Side-chain requirements of a minibinder for a Deinococcus DUF3224 protein

The chosen site on the DUF3224 domain-containing protein from Deinococcus posed the problem of covering strands rich in methionine and other nonpolar residues while accommodating the polar groups of the loops beside them. All structures were computed, so every effect on binding described here is a prediction rather than a measurement.

Target sequence: MNASGTFTVQPRADAPAQTVPDIGRMVLDKRWSGELDGHSVVEMLTCMTPVAGSAVYVAIETVQATLGGRQGSFAFFHTGVSKRGRQSLTYRVVPDSGSGGLAGLSGELTLNVVEGVHHYTLDYTLPET

Starting sequence of the 63-residue binder: SEAYKIVAIIMYLQKKGLAPKEVYAMSLEELIEYLKKNGITLEEVLEDAEKNEGFLEQIVPVK

Structure prediction before any mutation:
Amino acid sequence: MNASGTFTVQPRADAPAQTVPDIGRMVLDKRWSGELDGHSVVEMLTCMTPVAGSAVYVAIETVQATLGGRQGSFAFFHTGVSKRGRQSLTYRVVPDSGSGGLAGLSGELTLNVVEGVHHYTLDYTLPET
Amino acid sequence: SEAYKIVAIIMYLQKKGLAPKEVYAMSLEELIEYLKKNGITLEEVLEDAEKNEGFLEQIVPVK
């Protein structure tokens, strides 16, 4: 099954303090619109380098949303890697993280940024009820 | 976008060791004033962010 839409991002005011000088920390709030409809919180670590276009982030993201008319929660894990401007993204549902109407959710997210807007496609499976 | 500028400023301040917890609660206007107090221009922050624009775009919309 596929679900598509957009999301927006807001840096969170109560982000935890940086603990290691070379590792950045951010907490981001997201609002998900479209077929995945809800909100999430991203816990993110970054490693920036002296080489332009080379950096990594890792994140765990907790989601509360409606998907396919079913209300629940789940988590994503994602990693963004950039090597001298060449980028890759892994963005997946954490195994067995679904609860409520989203119990048993599995999936992978892809992003397409068009004119500064994050468009997503979630390729997912969900047990029948 | 405003979110992009906020992220760019906070990441720059983290690199310089100038990101105490209070900066996360600042508005964009307050962050720009904080940069001025520390002898940092918004222009240099945005120039540094441009080196990683594609990476940052994965995280937050670029204006």

Initially, binder helix 1 lay against target P11 and M26, helix 3 against target M44, M48 and Y57, and the C-terminal tail beside target V9 and H118. A script chose the mutations, all in the binder. Each mutant was compared with the template, the best design so far, and its mutations were carried forward only if it improved on that design.

The N52S/I59V/V60Y/V62S mutant showed greatly reduced predicted binding. No reliable pose emerged. Binder N52 had hydrogen-bonded to the target G53 backbone and I59 had rested on target M44 and Y57, so shortening both may have cost more than changing the two valines, which made little contact.

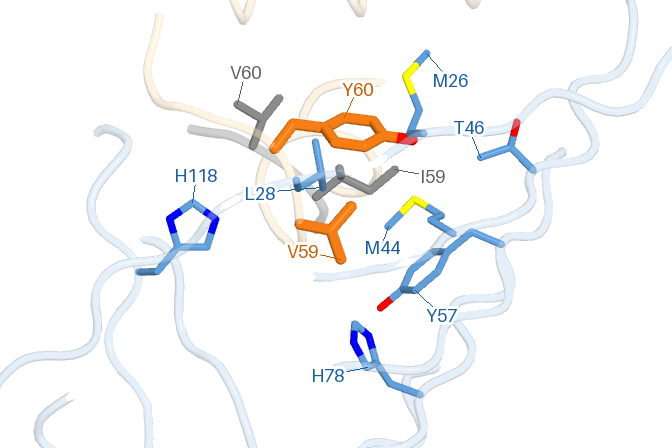
I59V and V60Y near target M44, Y57 and H118, with old side chains gray, new ones orange and target residues blue. Throughout, dashed lines are the polar contacts of just the one model drawn; the text follows the consensus of the predictions, so the two can differ.

K21E/K51Y/F55E/E57N was likely to be highly detrimental to binding relative to the template. The complex could not be modeled with confidence. Binder F55 had covered target M48, A55, V56, Y57 and S82, a largely nonpolar patch where a carboxylate would be costly to bury, although the other mutations may have contributed.

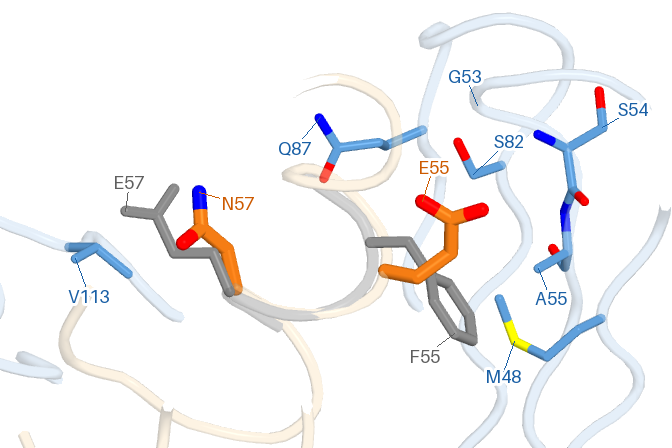
F55E and E57N near target M48, A55, S82 and V113.

Y24I/A25G/I59R left the predicted hold on the target much looser. The binder's placement became uncertain. Y24 had touched target A15, and arginine put a long, charged chain where I59 had met target M44 and Y57, probably a poor exchange.

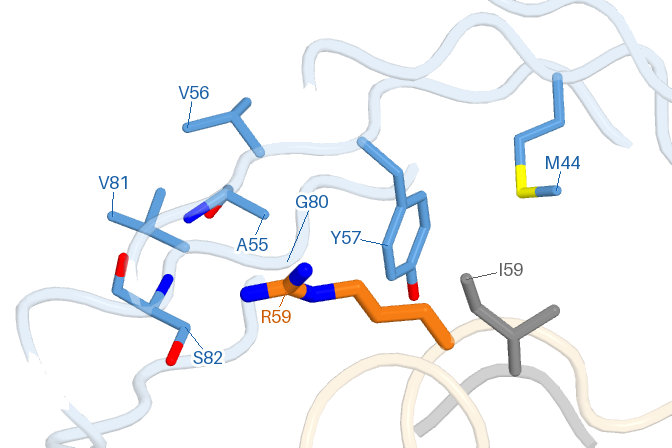
I59R, laid onto the template pose, near target M44, V56 and Y57.

For this binder, F55Q was predicted to hinder binding. This single mutation was enough to leave the pose in doubt, suggesting that even an uncharged amide could not replace the ring lying across target M48 and Y57.

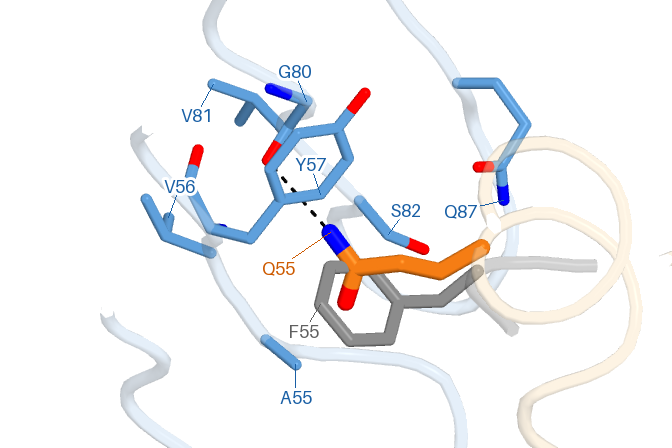
F55Q near target A55, V56, Y57 and S82.

When F55W was modeled, binding appeared essentially unaffected. Tryptophan kept the phenylalanine's contacts, reached target T46 and hydrogen-bonded to the target G80 backbone, while binder N52 gained a bond to the target S54 backbone. The patch apparently accepted a larger ring, but the additions brought no clear benefit and F55 was retained.

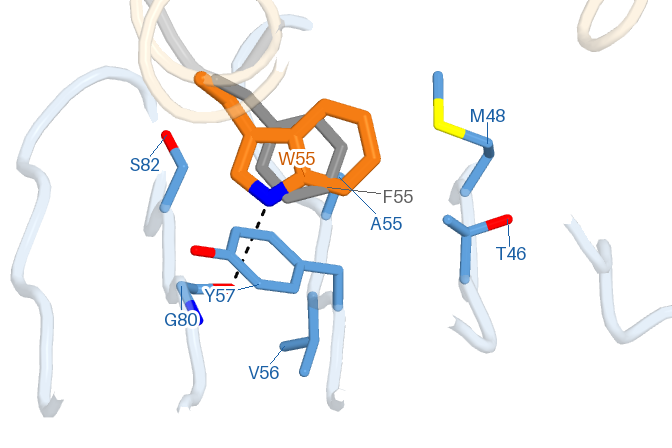
F55W near target T46, M48, Y57 and G80.

The I6S/I59S/V62S mutant showed a large fall in predicted binding. It had no dependable pose. Small, polar serines probably could not reproduce the nonpolar contacts of binder I6 with target P11 and of binder I59 with target M44 and Y57.

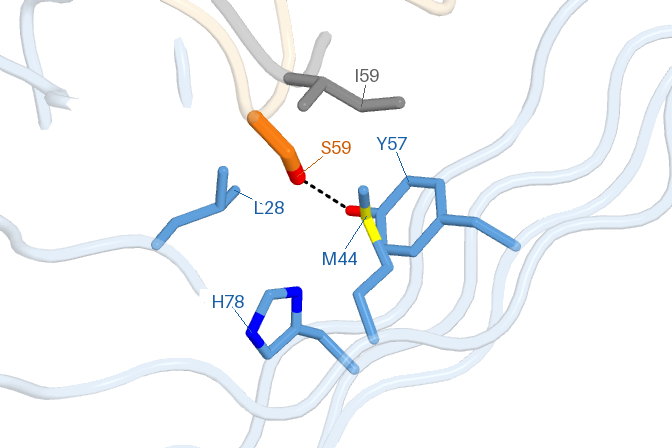
I59S near target L28, M44, Y57 and H78.

Q58M was likely to benefit binding, and the mutant became the template. Glutamine had rested against target Q87; methionine preserved this contact and added target G80. A flexible, nonpolar chain plausibly fitted over the strand surface exposed by that glycine, with no amide to dehydrate.

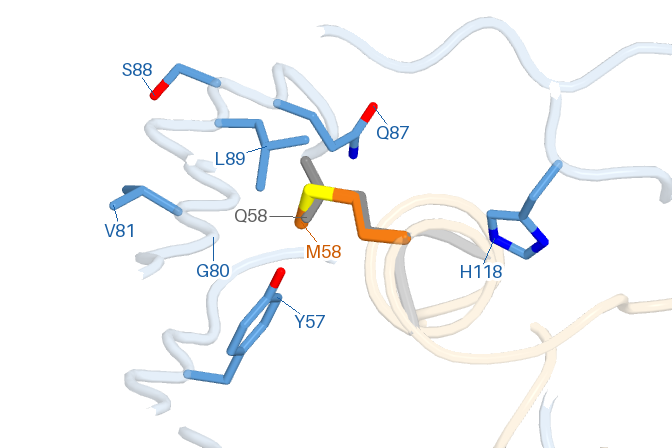
Q58M near target Y57, G80 and Q87.

P61T loosened the modeled hold on the target. Proline had packed against target V9, whereas threonine only grazed target H118, and binder K21 lost its contact with target A17. Removing the ring may have freed the tail without supplying another anchor.

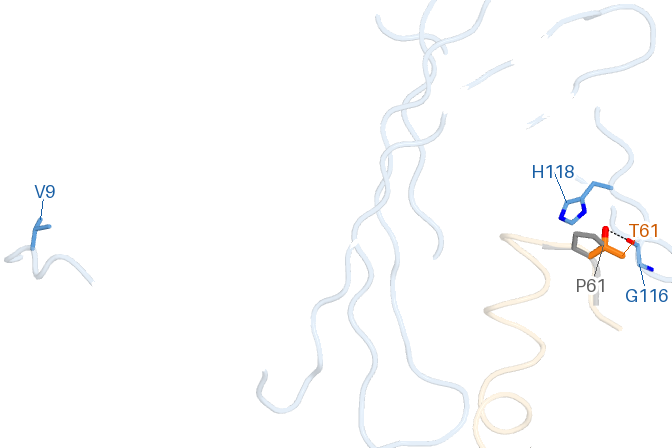
P61T near target V9, G116 and H118.

I10Y/A25K/E50D/M58G was predicted to hinder binding severely. Glycine gave up the contacts of binder M58 with target G80 and Q87 and may have destabilized helix 3. Binder position 25 also lost a backbone hydrogen bond to target A13. Y10 still touched target M26 and binder M11 gained target M48, evidently without compensating.

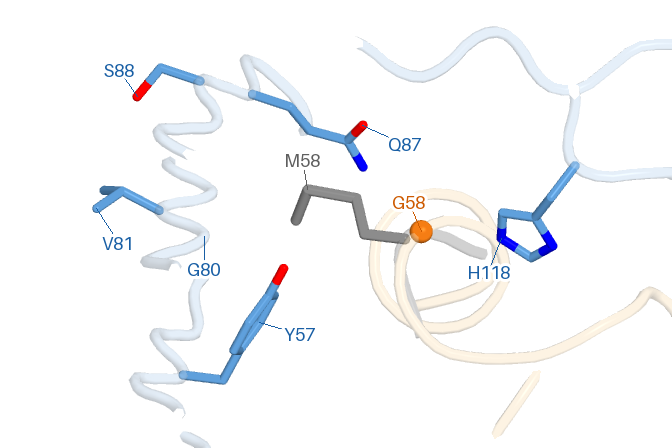
M58G near target Y57, G80 and Q87.

In the model, I10F/K51T/P61S/K63Y appeared to impair binding. Binder T51 kept the backbone hydrogen bond to target G53 but lost the lysine's contact with target A52, and binder S61 no longer packed on target V9. These losses may have outweighed the new contact of binder Y63 with target G116, while binder F10 stayed on target M26.

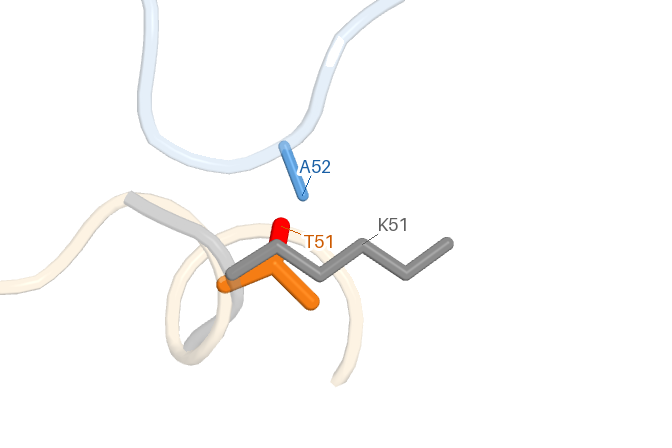
K51T near target A52.

The V60Q mutant showed sharply reduced predicted binding. Valine had by now settled against target V9, but glutamine only brushed that residue and target H118. Although binder M11 gained target M48, the result suggested that a compact nonpolar side chain mattered at position 60.

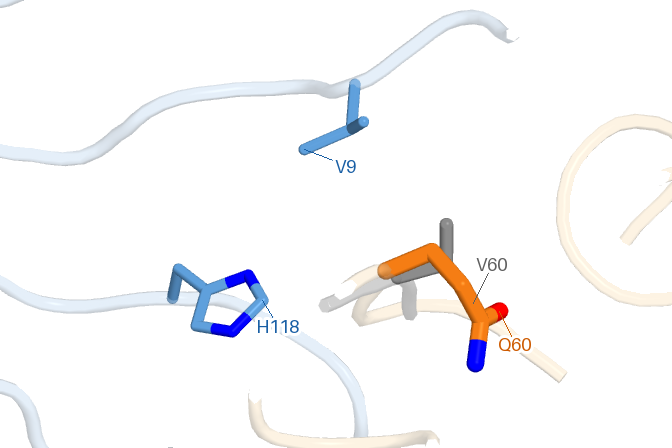
V60Q near target V9 and H118.

K15R/P61T/V62K was likely to favor binding, and all three mutations entered the template. Binder R15 packed against target M48, which lysine had scarcely reached, as did binder M11. Binder T61 exchanged target V9 for V113, G116, V117 and H118, and hydrogen-bonded to the G116 backbone. Binder K62 made no lasting contact, and binder K21 and E57 lost target A17 and V113, respectively. Since P61T alone had been unfavorable, its new seating apparently depended on one or both accompanying mutations.

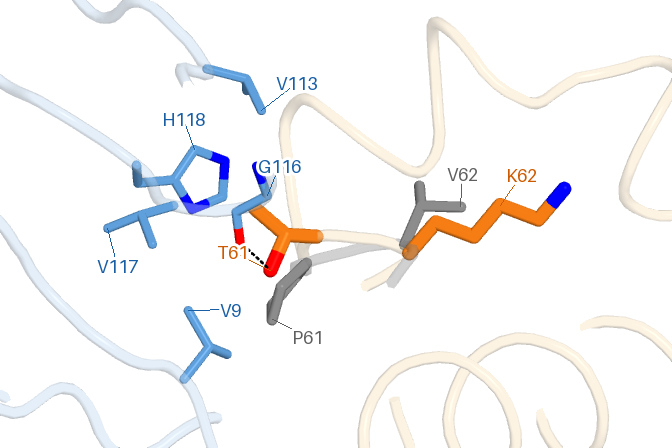
P61T and V62K near target V9, V113, G116 and H118.

V7K/Y24H/F55E/K63M left the computed hold far looser. No trustworthy pose was found. Charges replaced binder V7, which had lain on target P11 and M26, and the F55 ring. Binder Y24 had also packed on target A13 and A15 and bonded to the target R25 backbone, so several losses were plausible.

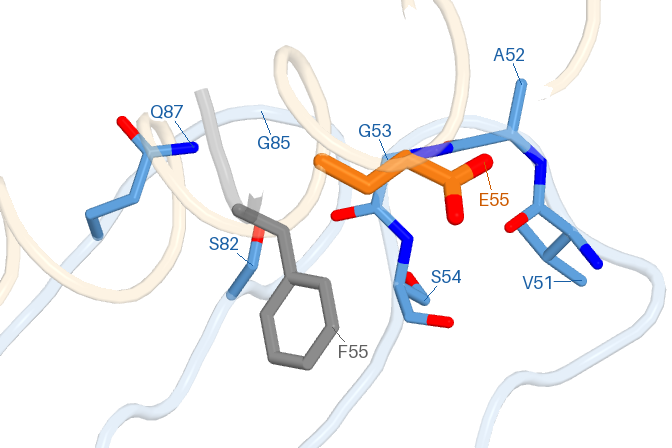
F55E, laid onto the template pose, near target G53, S54, S82 and Q87.

For this binder, K21L/G54F/I59T/K63L was expected to hinder binding greatly. The pose was again unresolved. Threonine brought a hydroxyl to the site of binder I59 on target M44 and Y57, and phenylalanine added bulk where binder G54 had approached target Q87. Either could have mattered, whereas both lysines had been peripheral.

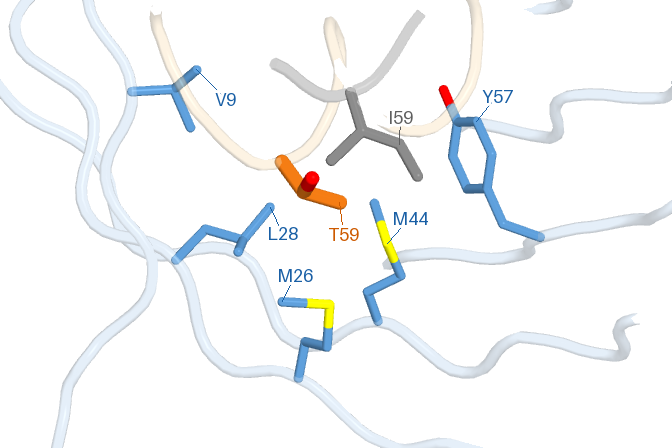
I59T near target M26, L28, M44 and Y57.

Modeling V7Y indicated strongly impaired binding. Tyrosine kept target M26 but lost target P11, and binder M11 came away from target M26. The ring was probably too large for helix 1 to sit closely, and a new contact between binder K63 and target G116 did not make up for it.

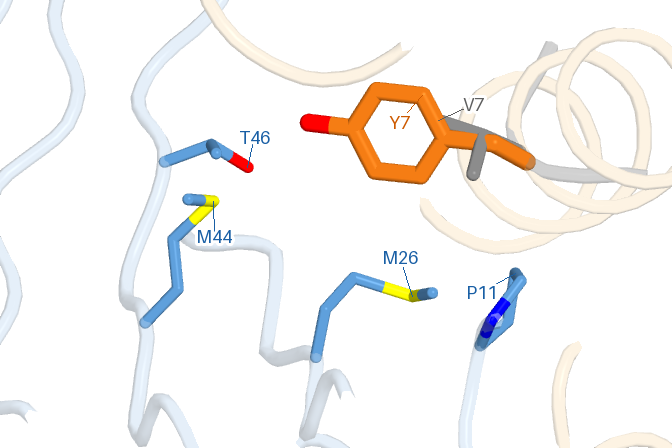
V7Y near target P11, M26, M44 and T46.

The M11L/P20N/A25P/N52H mutant showed improved predicted binding and replaced the template. Binder H52 retained target M48, packed on target A52, G53 and S54, and hydrogen-bonded to the backbone of target T49 instead of G53. A flat, polar ring plausibly suited this loop edge, though its effect was not isolated. Binder L11 preserved the methionine's contacts, while N20 and P25 only skimmed the target. Binder F55 and K63 also gained target T46 and G116, respectively, and the binder G54 backbone bonded to target Q87.

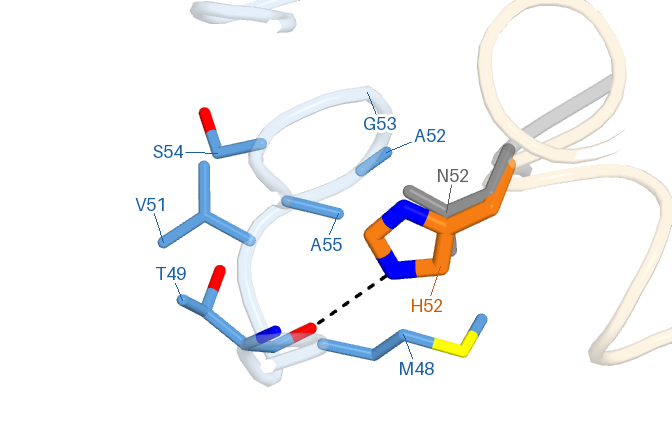
N52H near target M48, T49, A52, G53 and S54.

E29D was likely to be detrimental to binding. Neither residue made a persistent contact with the target, so the interface did not explain the result. Aspartate's lower helix propensity may have weakened binder helix 2.

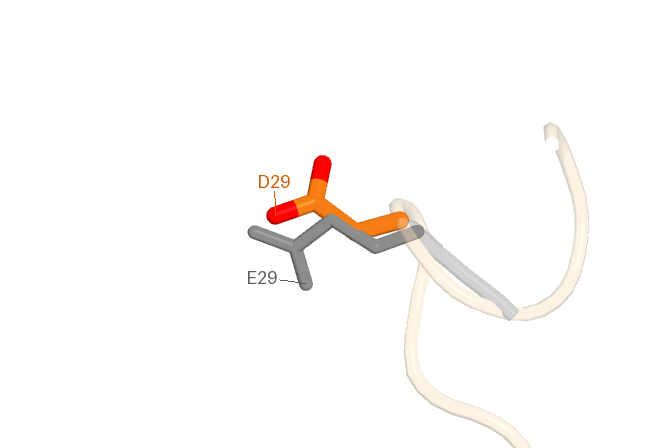
E29D, with no target residue close enough to be drawn.

V7L left the predicted hold looser. Like tyrosine, leucine kept target M26 but lost target P11. Binder Q14 also lost target G24, and binder Y24 its bond to the target R25 backbone, suggesting that even one extra carbon disturbed the seating of helix 1.

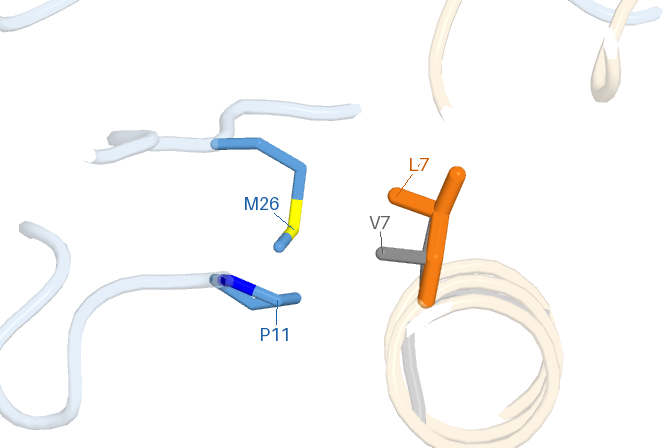
V7L near target P11 and M26.

The best design carried M11L/K15R/P20N/A25P/N52H/Q58M/P61T/V62K. It was predicted to bind far better than the starting design, with a confidently modeled interface.

Final sequence: SEAYKIVAIILYLQRKGLANKEVYPMSLEELIEYLKKNGITLEEVLEDAEKHEGFLEMIVTKK

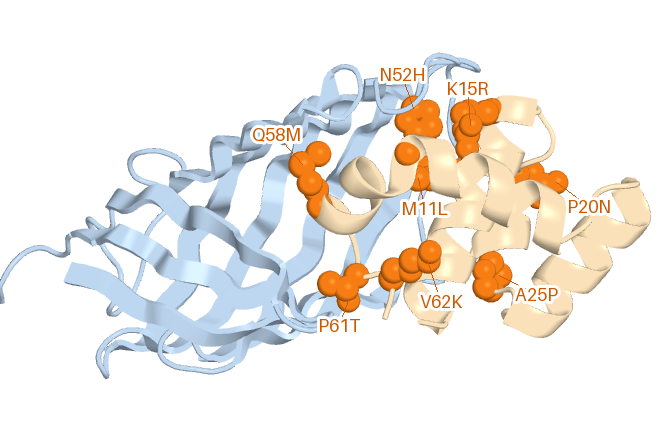
The final complex, with the target pale blue, the binder pale orange and side chains that differ from the start as orange spheres.

Overall, the predictions favored closely fitted nonpolar side chains over the target strands. Single mutations supported valine at binder position 7 against target P11 and M26, an aromatic ring at 55 across target M48 and Y57, methionine at 58 over target G80 and Q87, and valine at 60 against target V9. Isoleucine at binder position 59, on target M44 and Y57, also appeared important, although it was only ever replaced alongside other residues.

Around this core, the favored design paired packing with hydrogen bonds to the target backbone, through binder Q14, Y24, H52 and T61. The last two were supported only in combination with other mutations. The predictions argued against extra bulk at binder position 7, polar or charged replacements at 55, 59 and 60, aspartate at 29, and exchanging P61 for threonine on its own.